Interviewer: How does a small protein cover an exposed strand edge and the greasy side chains on either side of it, while accommodating the charges at the rim? That is the problem posed by this site on bacterial phosphopantetheine adenylyltransferase.

The target sequence is MKRIIYPGTFDPLHYGHIDITKRAAKLFDEVHICISDNLHKNPLFSHEERMDMIEECVHDISNVYVHSNPENLVIRFAKEQDAVAIIRGLRHVSDFELEFQMAMVNHGINPDISTILMVSNEKFLHLNSTIIRELAKYNTDLSKFVPKSIENKLIDKMKEKHG

The starting binder, an 87-residue miniprotein, is ENKIYLLFSADLENPDESGLSEKIIAVLAAALGMSDKDFDELVRKAKRETKKEIGDKDIVSVIFTFKGNRYEAMFSREYGSMLLGKL

Predicted starting complex, target first:
């Protein structure tokens, strides 16, 4: 069983994340998307909101599963799922150095968990959830960044915050 | 381009063994579209090339050829970790 973990905040999910998910689903038996937050981060969407958004976008991919992991390390979650690798998206050369540093830290925690870095498709290199959240504040057309369902949720969320 | 890089634990003291479990080999080999056997050999090659170049450095990067393709390996001594990618 070739099972891998795709961790992230996904706040929100964008086409870059969907692309990585689809590519991984072709290579492995199971892809487990794992919503994990930084302890000190204040996300725009709740874990429940993000779960619903991701599930709506990936429900047609038969070997993709979505999980919420608010209180556990991704490496421990991977072990619980009997996975030996986590997958990360890589957009820029500067991300490469950071991901290598993260692999060094992960080895210190659990040397039995490997990392697979997938370089993002060129047309999605500009996608970043932080930038997408900022653009949503300016009533910007986000259809090239996120699926319609997610764009609608961004619009609704910004009305709540500015209304 | 569908470039993939693999980060895994590596021990340069035993370069004739990959040091990876069969389960890890199966997952990482699939990521590169290789057989398990070829991937195991690739890791052994990467370890040998890295060992030749590292000396007493903390981090080294090497480029080498394996079965007609070019690869880059970067190794960290502190963490015993290797980054491997096809060029």
């Amino acid at each position: 069983m070739k099972r891998i973990i795709y961790p992230g905040t996904f706040d929100p999910l964008h086409y870059g994340h969907i692309d990585i998910t689809k590519r991984a689903a072709k290579l492995f038996d199971e892809v487990h998307i794992c919503i994990s937050d930084n302890l000190h981060k204040n996300p725009l969407f709740s874990h429940e909101e993000r779960m619903d958004m991701i599930e709506e976008c990936v429900h047609d991919i038969s070997n993709v599963y979505v999980h919420s992991n608010p209180e556990n390390l991704v490496i421990r979650f991977a072990k619980e799922q009997d996975a030996v690798a986590i997958i990360r998206g890589l957009r820029h050369v500067s991300d490469f150095e950071l991901e290598f540093q993260m692999a060094m830290v992960n080895h210190g925690i659990n040397p039995d968990i490997s990392t697979i870095l997938m370089v993002s498709n060129e047309k999605f290199l500009h996608l970043n959830s932080t930038i997408i959240r900022e653009l949503a504040k300016y009533n910007t057309d986000l259809s090239k960044f996120v699926p319609k369902s997610i764009e609608n949720k961004l619009i609704d969320k910004m009305k709540e915050k500015h209304g | 381009e569908n470039k993939i890089y693999l980060l895994f634990s590596a021990d340069l003291e035993n370069p004739d063994e990959s040091g990876l479990s069969e389960k890890i080999i199966a997952v990482l080999a699939a990521a590169l579209g290789m057989s398990d056997k070829d991937f195991d050999e690739l890791v052994r090659k990467a370890k040998r090339e890295t060992k030749k170049e590292i000396g007493d450095k903390d981090i080294v990067s090497v480029i080498f050829t394996f079965k007609g393709n070019r690869y880059e390996a970067m190794f960290s001594r502190e963490y015993g970790s290797m980054l491997l990618g096809k060029l």

Designer: Every structure and binding effect here is computed, and none is measured. The binder's first strand pairs with the target's through backbone hydrogen bonds to Thr115, Leu117 and Val119. Its first helix lies against target Phe28, Val84 and Ile116, while its sheet faces the target helix carrying Phe96, Phe100 and Met104.

Interviewer: Binder Leu83, in the fourth strand, touches target Phe96 and Phe100. How would you describe the impact of Leu83Gln on binding?

Designer: Positive, the prediction says, so it carries forward. Gln83 keeps only Phe100, which binder Tyr5 now also reaches, though Tyr5 leaves target Leu117 and binder Ser9 loses its hydrogen bonds. A polar tip may suit a partly exposed position, but the contacts don't clearly explain the gain.

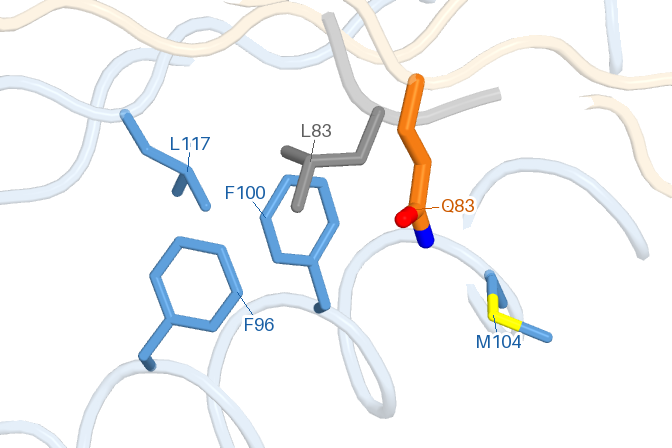
Leu83Gln beside target Phe96, Phe100, Met104 and Leu117, with the old side chain gray, the new one orange and target residues blue. Throughout, dashed lines are the polar contacts of just the one model drawn; the text counts only contacts that most of the models share.

Interviewer: Binder Asn2, in a loop, has no lasting contact with the target. Would you classify Asn2Glu as affinity-enhancing, affinity-reducing or neutral?

Designer: Strongly affinity-reducing, by prediction. The mutant has no reliable bound arrangement, and with no contact to lose at that position, the cause is unclear.

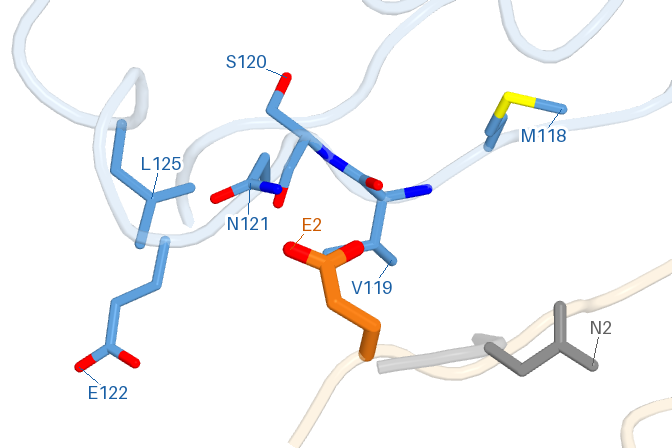
Asn2Glu, overlaid on the earlier pose, near target Met118, Val119, Ser120 and Glu122.

Interviewer: Val27, in the binder's first helix, sits among target Lys2, Phe28 and Val84. How does Val27Met change affinity?

Designer: It is predicted to lower it sharply. Methionine additionally reaches target Ile4 and Ala85, but binder Tyr5 loses target Leu90, binder Leu7 loses target His107, and binder Lys23 loses its hydrogen bond to the target Asp82 backbone. The longer side chain may wedge the partners out of alignment.

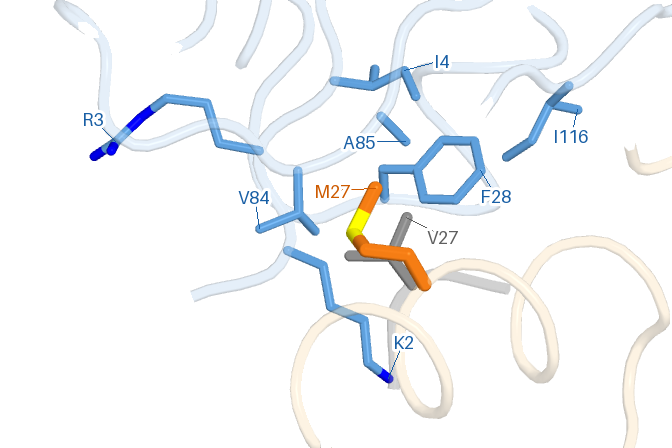
Val27Met among target Lys2, Ile4, Phe28, Val84 and Ala85.

Interviewer: Binder Tyr5, on the pairing strand, touches target Leu90, Phe96, Phe100 and Val119, and helical Ala30 touches target Phe28. Is Tyr5His/Ala30Ser an improvement over the best design so far?

Designer: No, it's predicted to be a long step backward, with no dependable placement on the target. Both mutations put more polar groups against hydrophobic surface, a plausible cost, but their effects can't be separated.

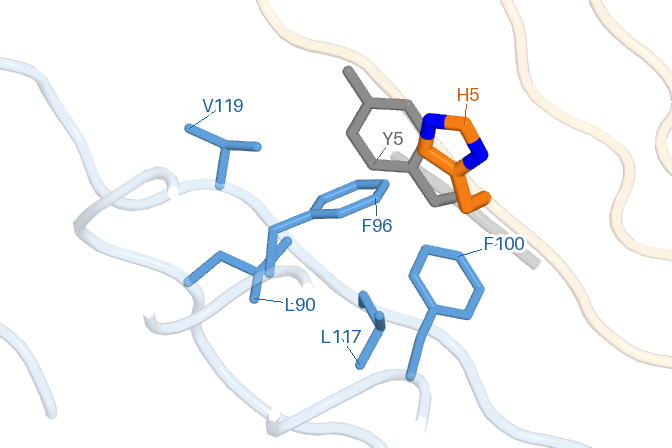
Tyr5His, overlaid on the earlier pose, near target Leu90, Phe96, Phe100 and Val119.

Interviewer: In the binder's first helix, Ala26 grazes target Lys2, and Ala31 rests against target Phe28 and Ile116. Its Ser81, in the fourth strand, just brushes target His107. True or false: Ala26Trp/Ala31Tyr/Ser81Asn binds less well than the best design so far.

Designer: True, far less well in the prediction, and the complex becomes uncertain. I suspect a tyrosine ring can't fit where Ala31 nestles, although the other mutations could contribute.

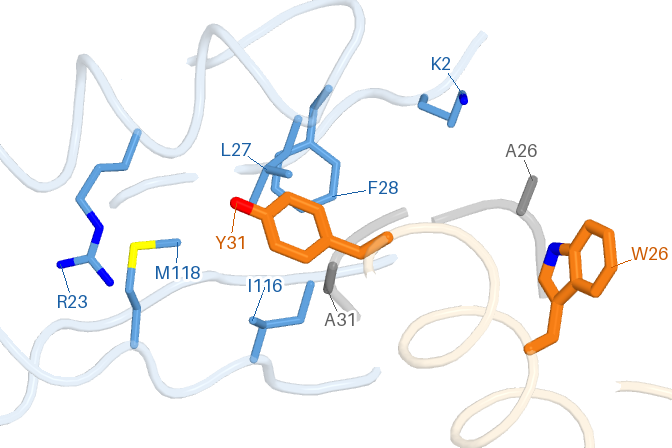
Ala31Tyr and Ala26Trp, overlaid on the earlier pose, near target Lys2, Leu27, Phe28 and Ile116.

Interviewer: Binder Asp58 is in a loop with no persistent target contact, and Gln83 touches target Phe100. Does Asp58Glu/Gln83Leu bind more tightly?

Designer: No, predicted binding is much weaker. Glu58 stays clear of the target. Leu83 regains Phe96, but binder Tyr5 loses Phe100 and binder Ala30 loses target Phe28. This agrees with the earlier preference for glutamine, though Glu58 may share the blame.

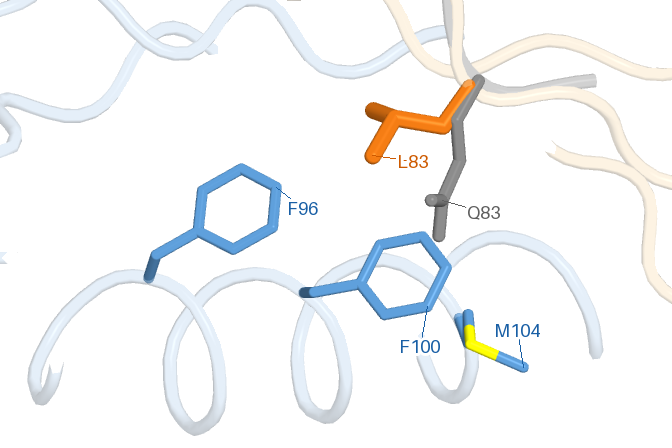
Gln83Leu beside target Phe96, Phe100 and Met104.

Interviewer: Ile24, in the binder's first helix, touches target Val84, while Thr50, in its second helix, has no regular contact. What is the impact of Ile24Gln/Thr50Leu?

Designer: Positive, as modelled, and both mutations are kept. Gln24 still lies against Val84 and adds a hydrogen bond to the target Asp112 backbone. Binder Ser9 and Ser81 gain contact with target Pro111 and His107, respectively, while binder Lys23 loses its bond to the target Asp82 backbone. Glutamine seems suited to a border between greasy and polar surface. Leu50 remains off the interface, but might help by stabilizing its helix.

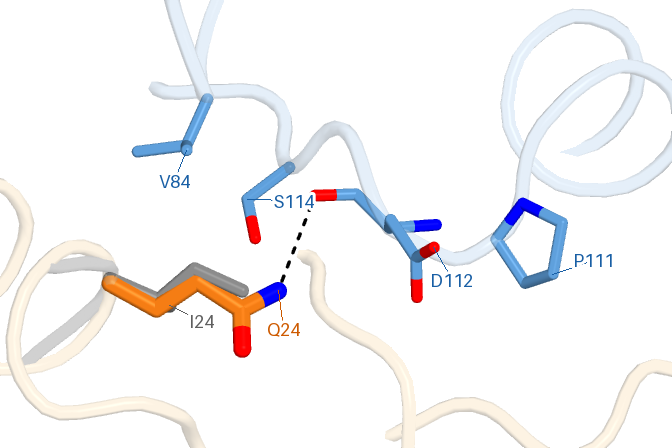
Ile24Gln beside target Val84, Pro111, Asp112 and Ser114.

Interviewer: Binder Asn2 now skims target Arg23. In the first helix, Leu28 touches target Ser114 and Ile116, and Ala31 touches target Phe28 and Ile116. How would you classify Asn2His/Leu28Ile/Ala31Val?

Designer: Heavily affinity-reducing in the prediction, which finds no convincing binding mode. Isoleucine and valine branch close to the backbone, so they may crowd this snug face or weaken the helix. No mutation is tested alone here.

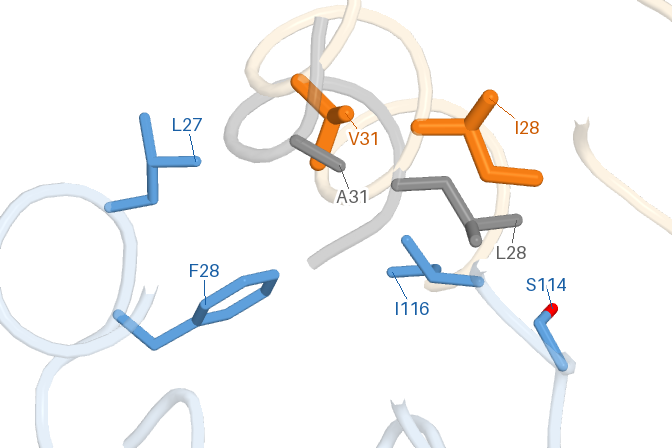
Ala31Val and Leu28Ile near target Leu27, Phe28, Ser114 and Ile116.

Interviewer: Binder Asn2 still skims target Arg23, Tyr5 touches target Leu90, Phe96, Phe100 and Val119, and Ile59, in the second strand, makes no stable contact. How does Asn2Glu/Tyr5Leu/Ile59Glu change affinity?

Designer: Predicted affinity is about unchanged, so none is adopted. Glu2 forms a salt bridge with Arg23, and Glu59 stays off the target. Leu5 touches target Phe96 and Leu117 and preserves the backbone pairing. Gains and losses may cancel, and the earlier harm from Asn2Glu evidently depends on context.

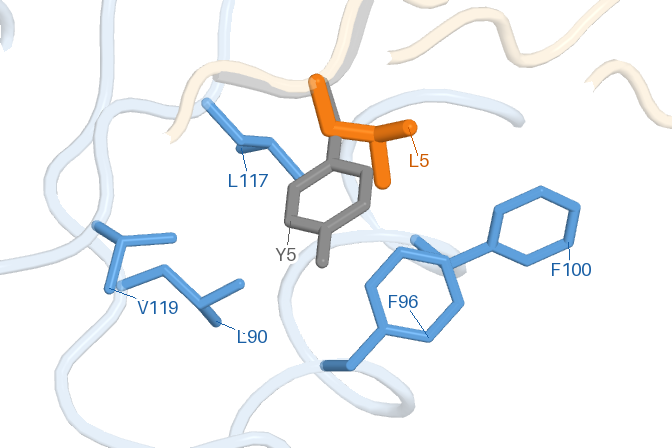
Tyr5Leu among target Leu90, Phe96, Phe100, Leu117 and Val119.

Interviewer: Binder Tyr5 has those same neighbors, helical Ala26 touches target Lys2, and Gly33, in a loop, has no consistent partner. Is Tyr5Leu/Ala26Glu/Gly33Gln an improvement?

Designer: Yes, a predicted improvement, and it becomes the best design so far. Leu5 keeps target Phe96 and the strand pairing, Glu26 lies against Lys2, and Gln33 reaches target Leu27. Binder Ile4 gains target Ile116, and binder Leu7 gains a backbone hydrogen bond to target His107, though binder Gln83 loses target Phe100. A closer strand fit, an acid near lysine and a wider rim could each help.

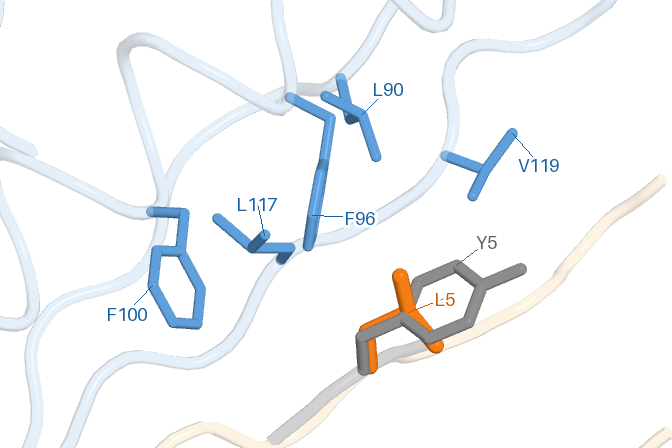
Tyr5Leu with target Leu90, Phe96, Phe100, Leu117 and Val119.

Interviewer: Binder Glu26 now rests against target Lys2. True or false: with Glu26Asp, the binder no longer binds as well.

Designer: False, it's expected to bind about as well, and Glu26 stays. Aspartate still touches Lys2, as binder Ala30 now does too. The acid's length seems to matter little at this edge.

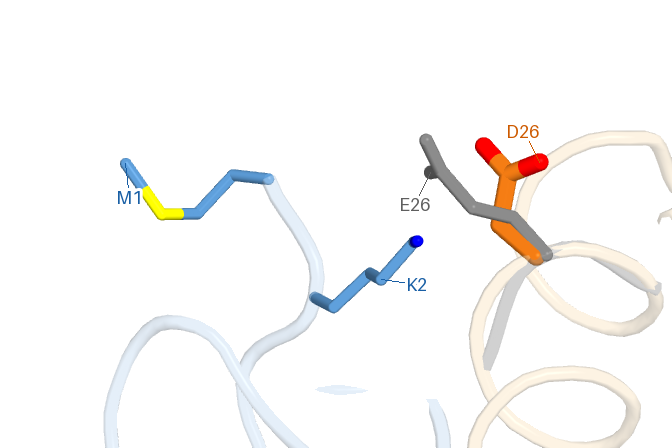
Glu26Asp beside target Met1 and Lys2.

Interviewer: Leu6, on the binder's pairing strand, touches target Ile116, and Tyr79, in a loop, covers target Phe100 and Met104. Does Leu6Tyr/Tyr79Glu bind more tightly?

Designer: No, computed binding is far weaker, with no trustworthy docked structure. Glutamate would put charge against a greasy patch, and Tyr6 may be too bulky. Either could be responsible.

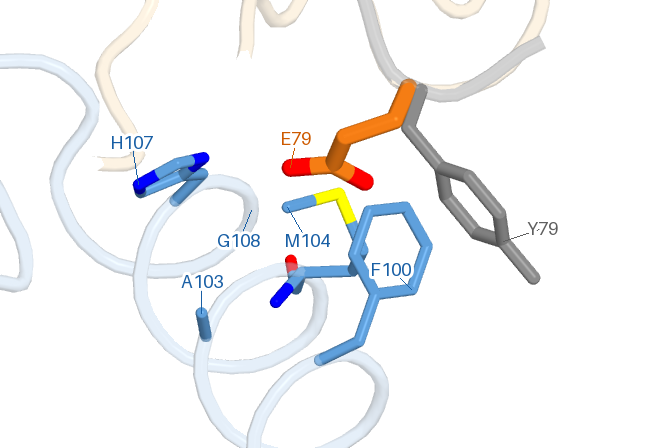
Tyr79Glu, overlaid on the earlier pose, near target Phe100, Ala103, Met104 and His107.

Interviewer: Binder Leu5 and Gln83 both touch target Phe96, while Thr65, in the second strand, has no fixed contact. What is the impact of Leu5Tyr/Thr65Glu/Gln83Leu?

Designer: Negative, according to the prediction. Tyr5 keeps the pairing but trades Phe96 for target Val119, Leu83 touches Phe96, and Glu65 makes no contact. Binder Ile4 loses target Ile116, and binder Tyr79 loses target Phe100. The restored residues may loosen the sheet's fit, though Glu65 can't be excluded.

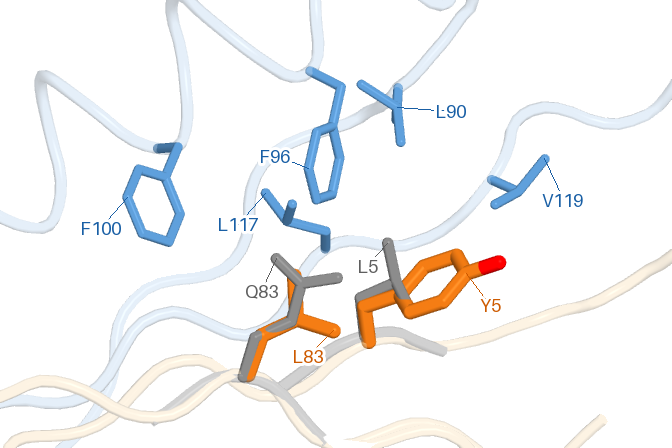
Leu5Tyr and Gln83Leu near target Leu90, Phe96, Phe100 and Val119.

Interviewer: Binder Glu1 grazes target Val119 and Ser120. Its Ser9 hydrogen-bonds to the target Pro111 backbone, and its Ser81 touches target Met104 and hydrogen-bonds to target His107. How would you classify Glu1Val/Ser9Tyr/Ser81Pro?

Designer: Severely affinity-reducing, as computed, and the binder's position becomes uncertain. Both small hydroxyl side chains are gone, and proline may distort the fourth strand, but the individual costs are unknown.

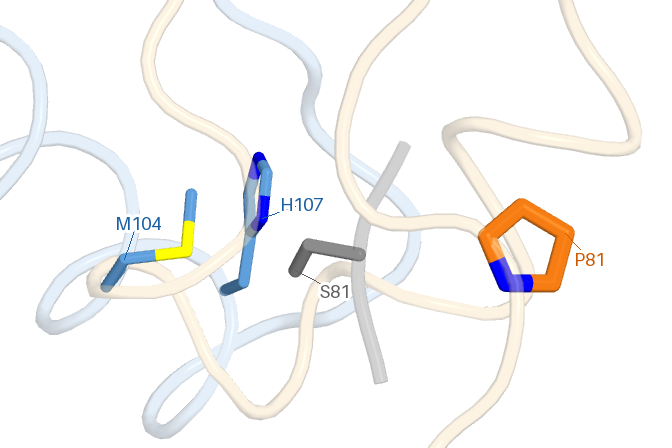
Ser81Pro, overlaid on the earlier pose, near target Met104 and His107.

Interviewer: Leu7, on the binder's pairing strand, sits among target Phe100, Ala103, Thr115 and Leu117. Binder Ala30 touches target Phe28, and Tyr79 touches target Phe100 and Met104. How does Leu7Ser/Ala30Val/Tyr79Ile change affinity?

Designer: It's expected to lower it greatly, and no credible complex emerges. Serine would leave the hydrophobic space around Leu7 unfilled. That is my main suspect, though the branched replacements could also hurt.

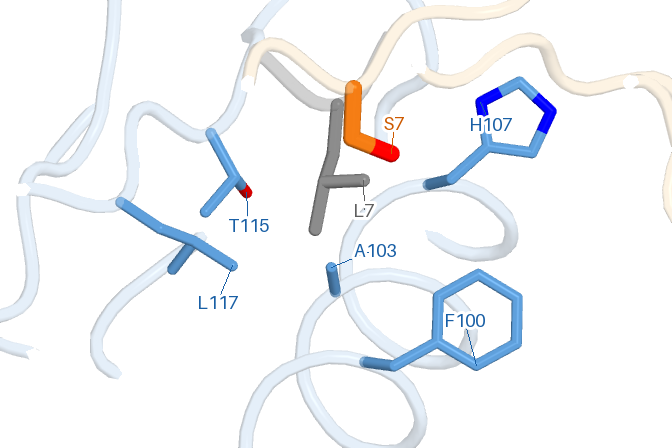
Leu7Ser among target Phe100, Ala103, His107, Thr115 and Leu117.

Interviewer: Along the binder's first helix, Gln24 touches target Val84 and bonds to the target Asp112 backbone, Glu26 touches target Lys2, and Ala30 touches target Phe28. Is Gln24Asn/Glu26Tyr/Ala30Glu an improvement?

Designer: No, it's a large predicted step backward. Asn24 keeps the Asp112 bond and adds one to target Ser114, but leaves Val84. Tyr26 touches Lys2, and Glu30 forms a salt bridge with it. Meanwhile binder Leu7 loses target Ala103 and His107, and binder Ala31 loses Phe28. The new polar contacts apparently don't repay the lost packing.

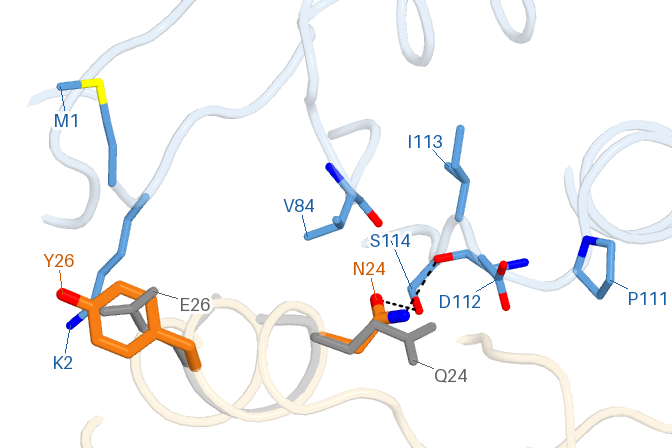
Gln24Asn and Glu26Tyr near target Lys2, Val84, Asp112 and Ser114.

Interviewer: Which design is best overall?

Designer: The one carrying Tyr5Leu/Ile24Gln/Ala26Glu/Gly33Gln/Thr50Leu/Leu83Gln. It is predicted to bind far better than the start, with a confidently modelled interface.

Its sequence is ENKILLLFSADLENPDESGLSEKQIEVLAAALQMSDKDFDELVRKAKRELKKEIGDKDIVSVIFTFKGNRYEAMFSREYGSMQLGKL

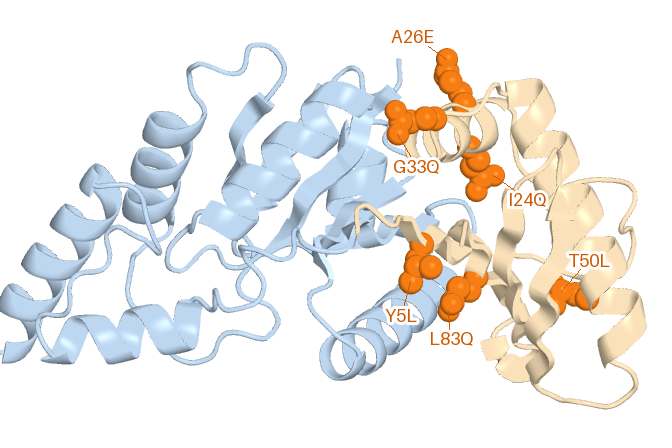
The final complex, with the target pale blue, the binder pale orange and the side chains that differ from the start as orange spheres.

Interviewer: What does this target want from a binder?

Designer: The predictions favor a strand that pairs with target Thr115, Leu117 and Val119 and carries aliphatic side chains at binder positions 4 through 7, with Leu7 filling the space beside target Phe100 and Ala103. On the binder's helix, they favor compact residues against target Phe28, Val84 and Ile116: Val27, Leu28, Ala30 and Ala31. Binder Tyr79 covers target Phe100 and Met104.

Around that core, they favor polar binder residues: glutamine at 24 and 83, small hydrogen-bonding serines at 9 and 81, Lys23 opposite target Asp82, and either acid at 26 near target Lys2.

They disfavor extra bulk on the helix's contact face, polar replacements in the core, and hydrogen bonds or salt bridges gained at the expense of packing. Most of those lessons come from combined mutations, so the clearest single-position preferences are glutamine over leucine at 83 and valine over methionine at 27.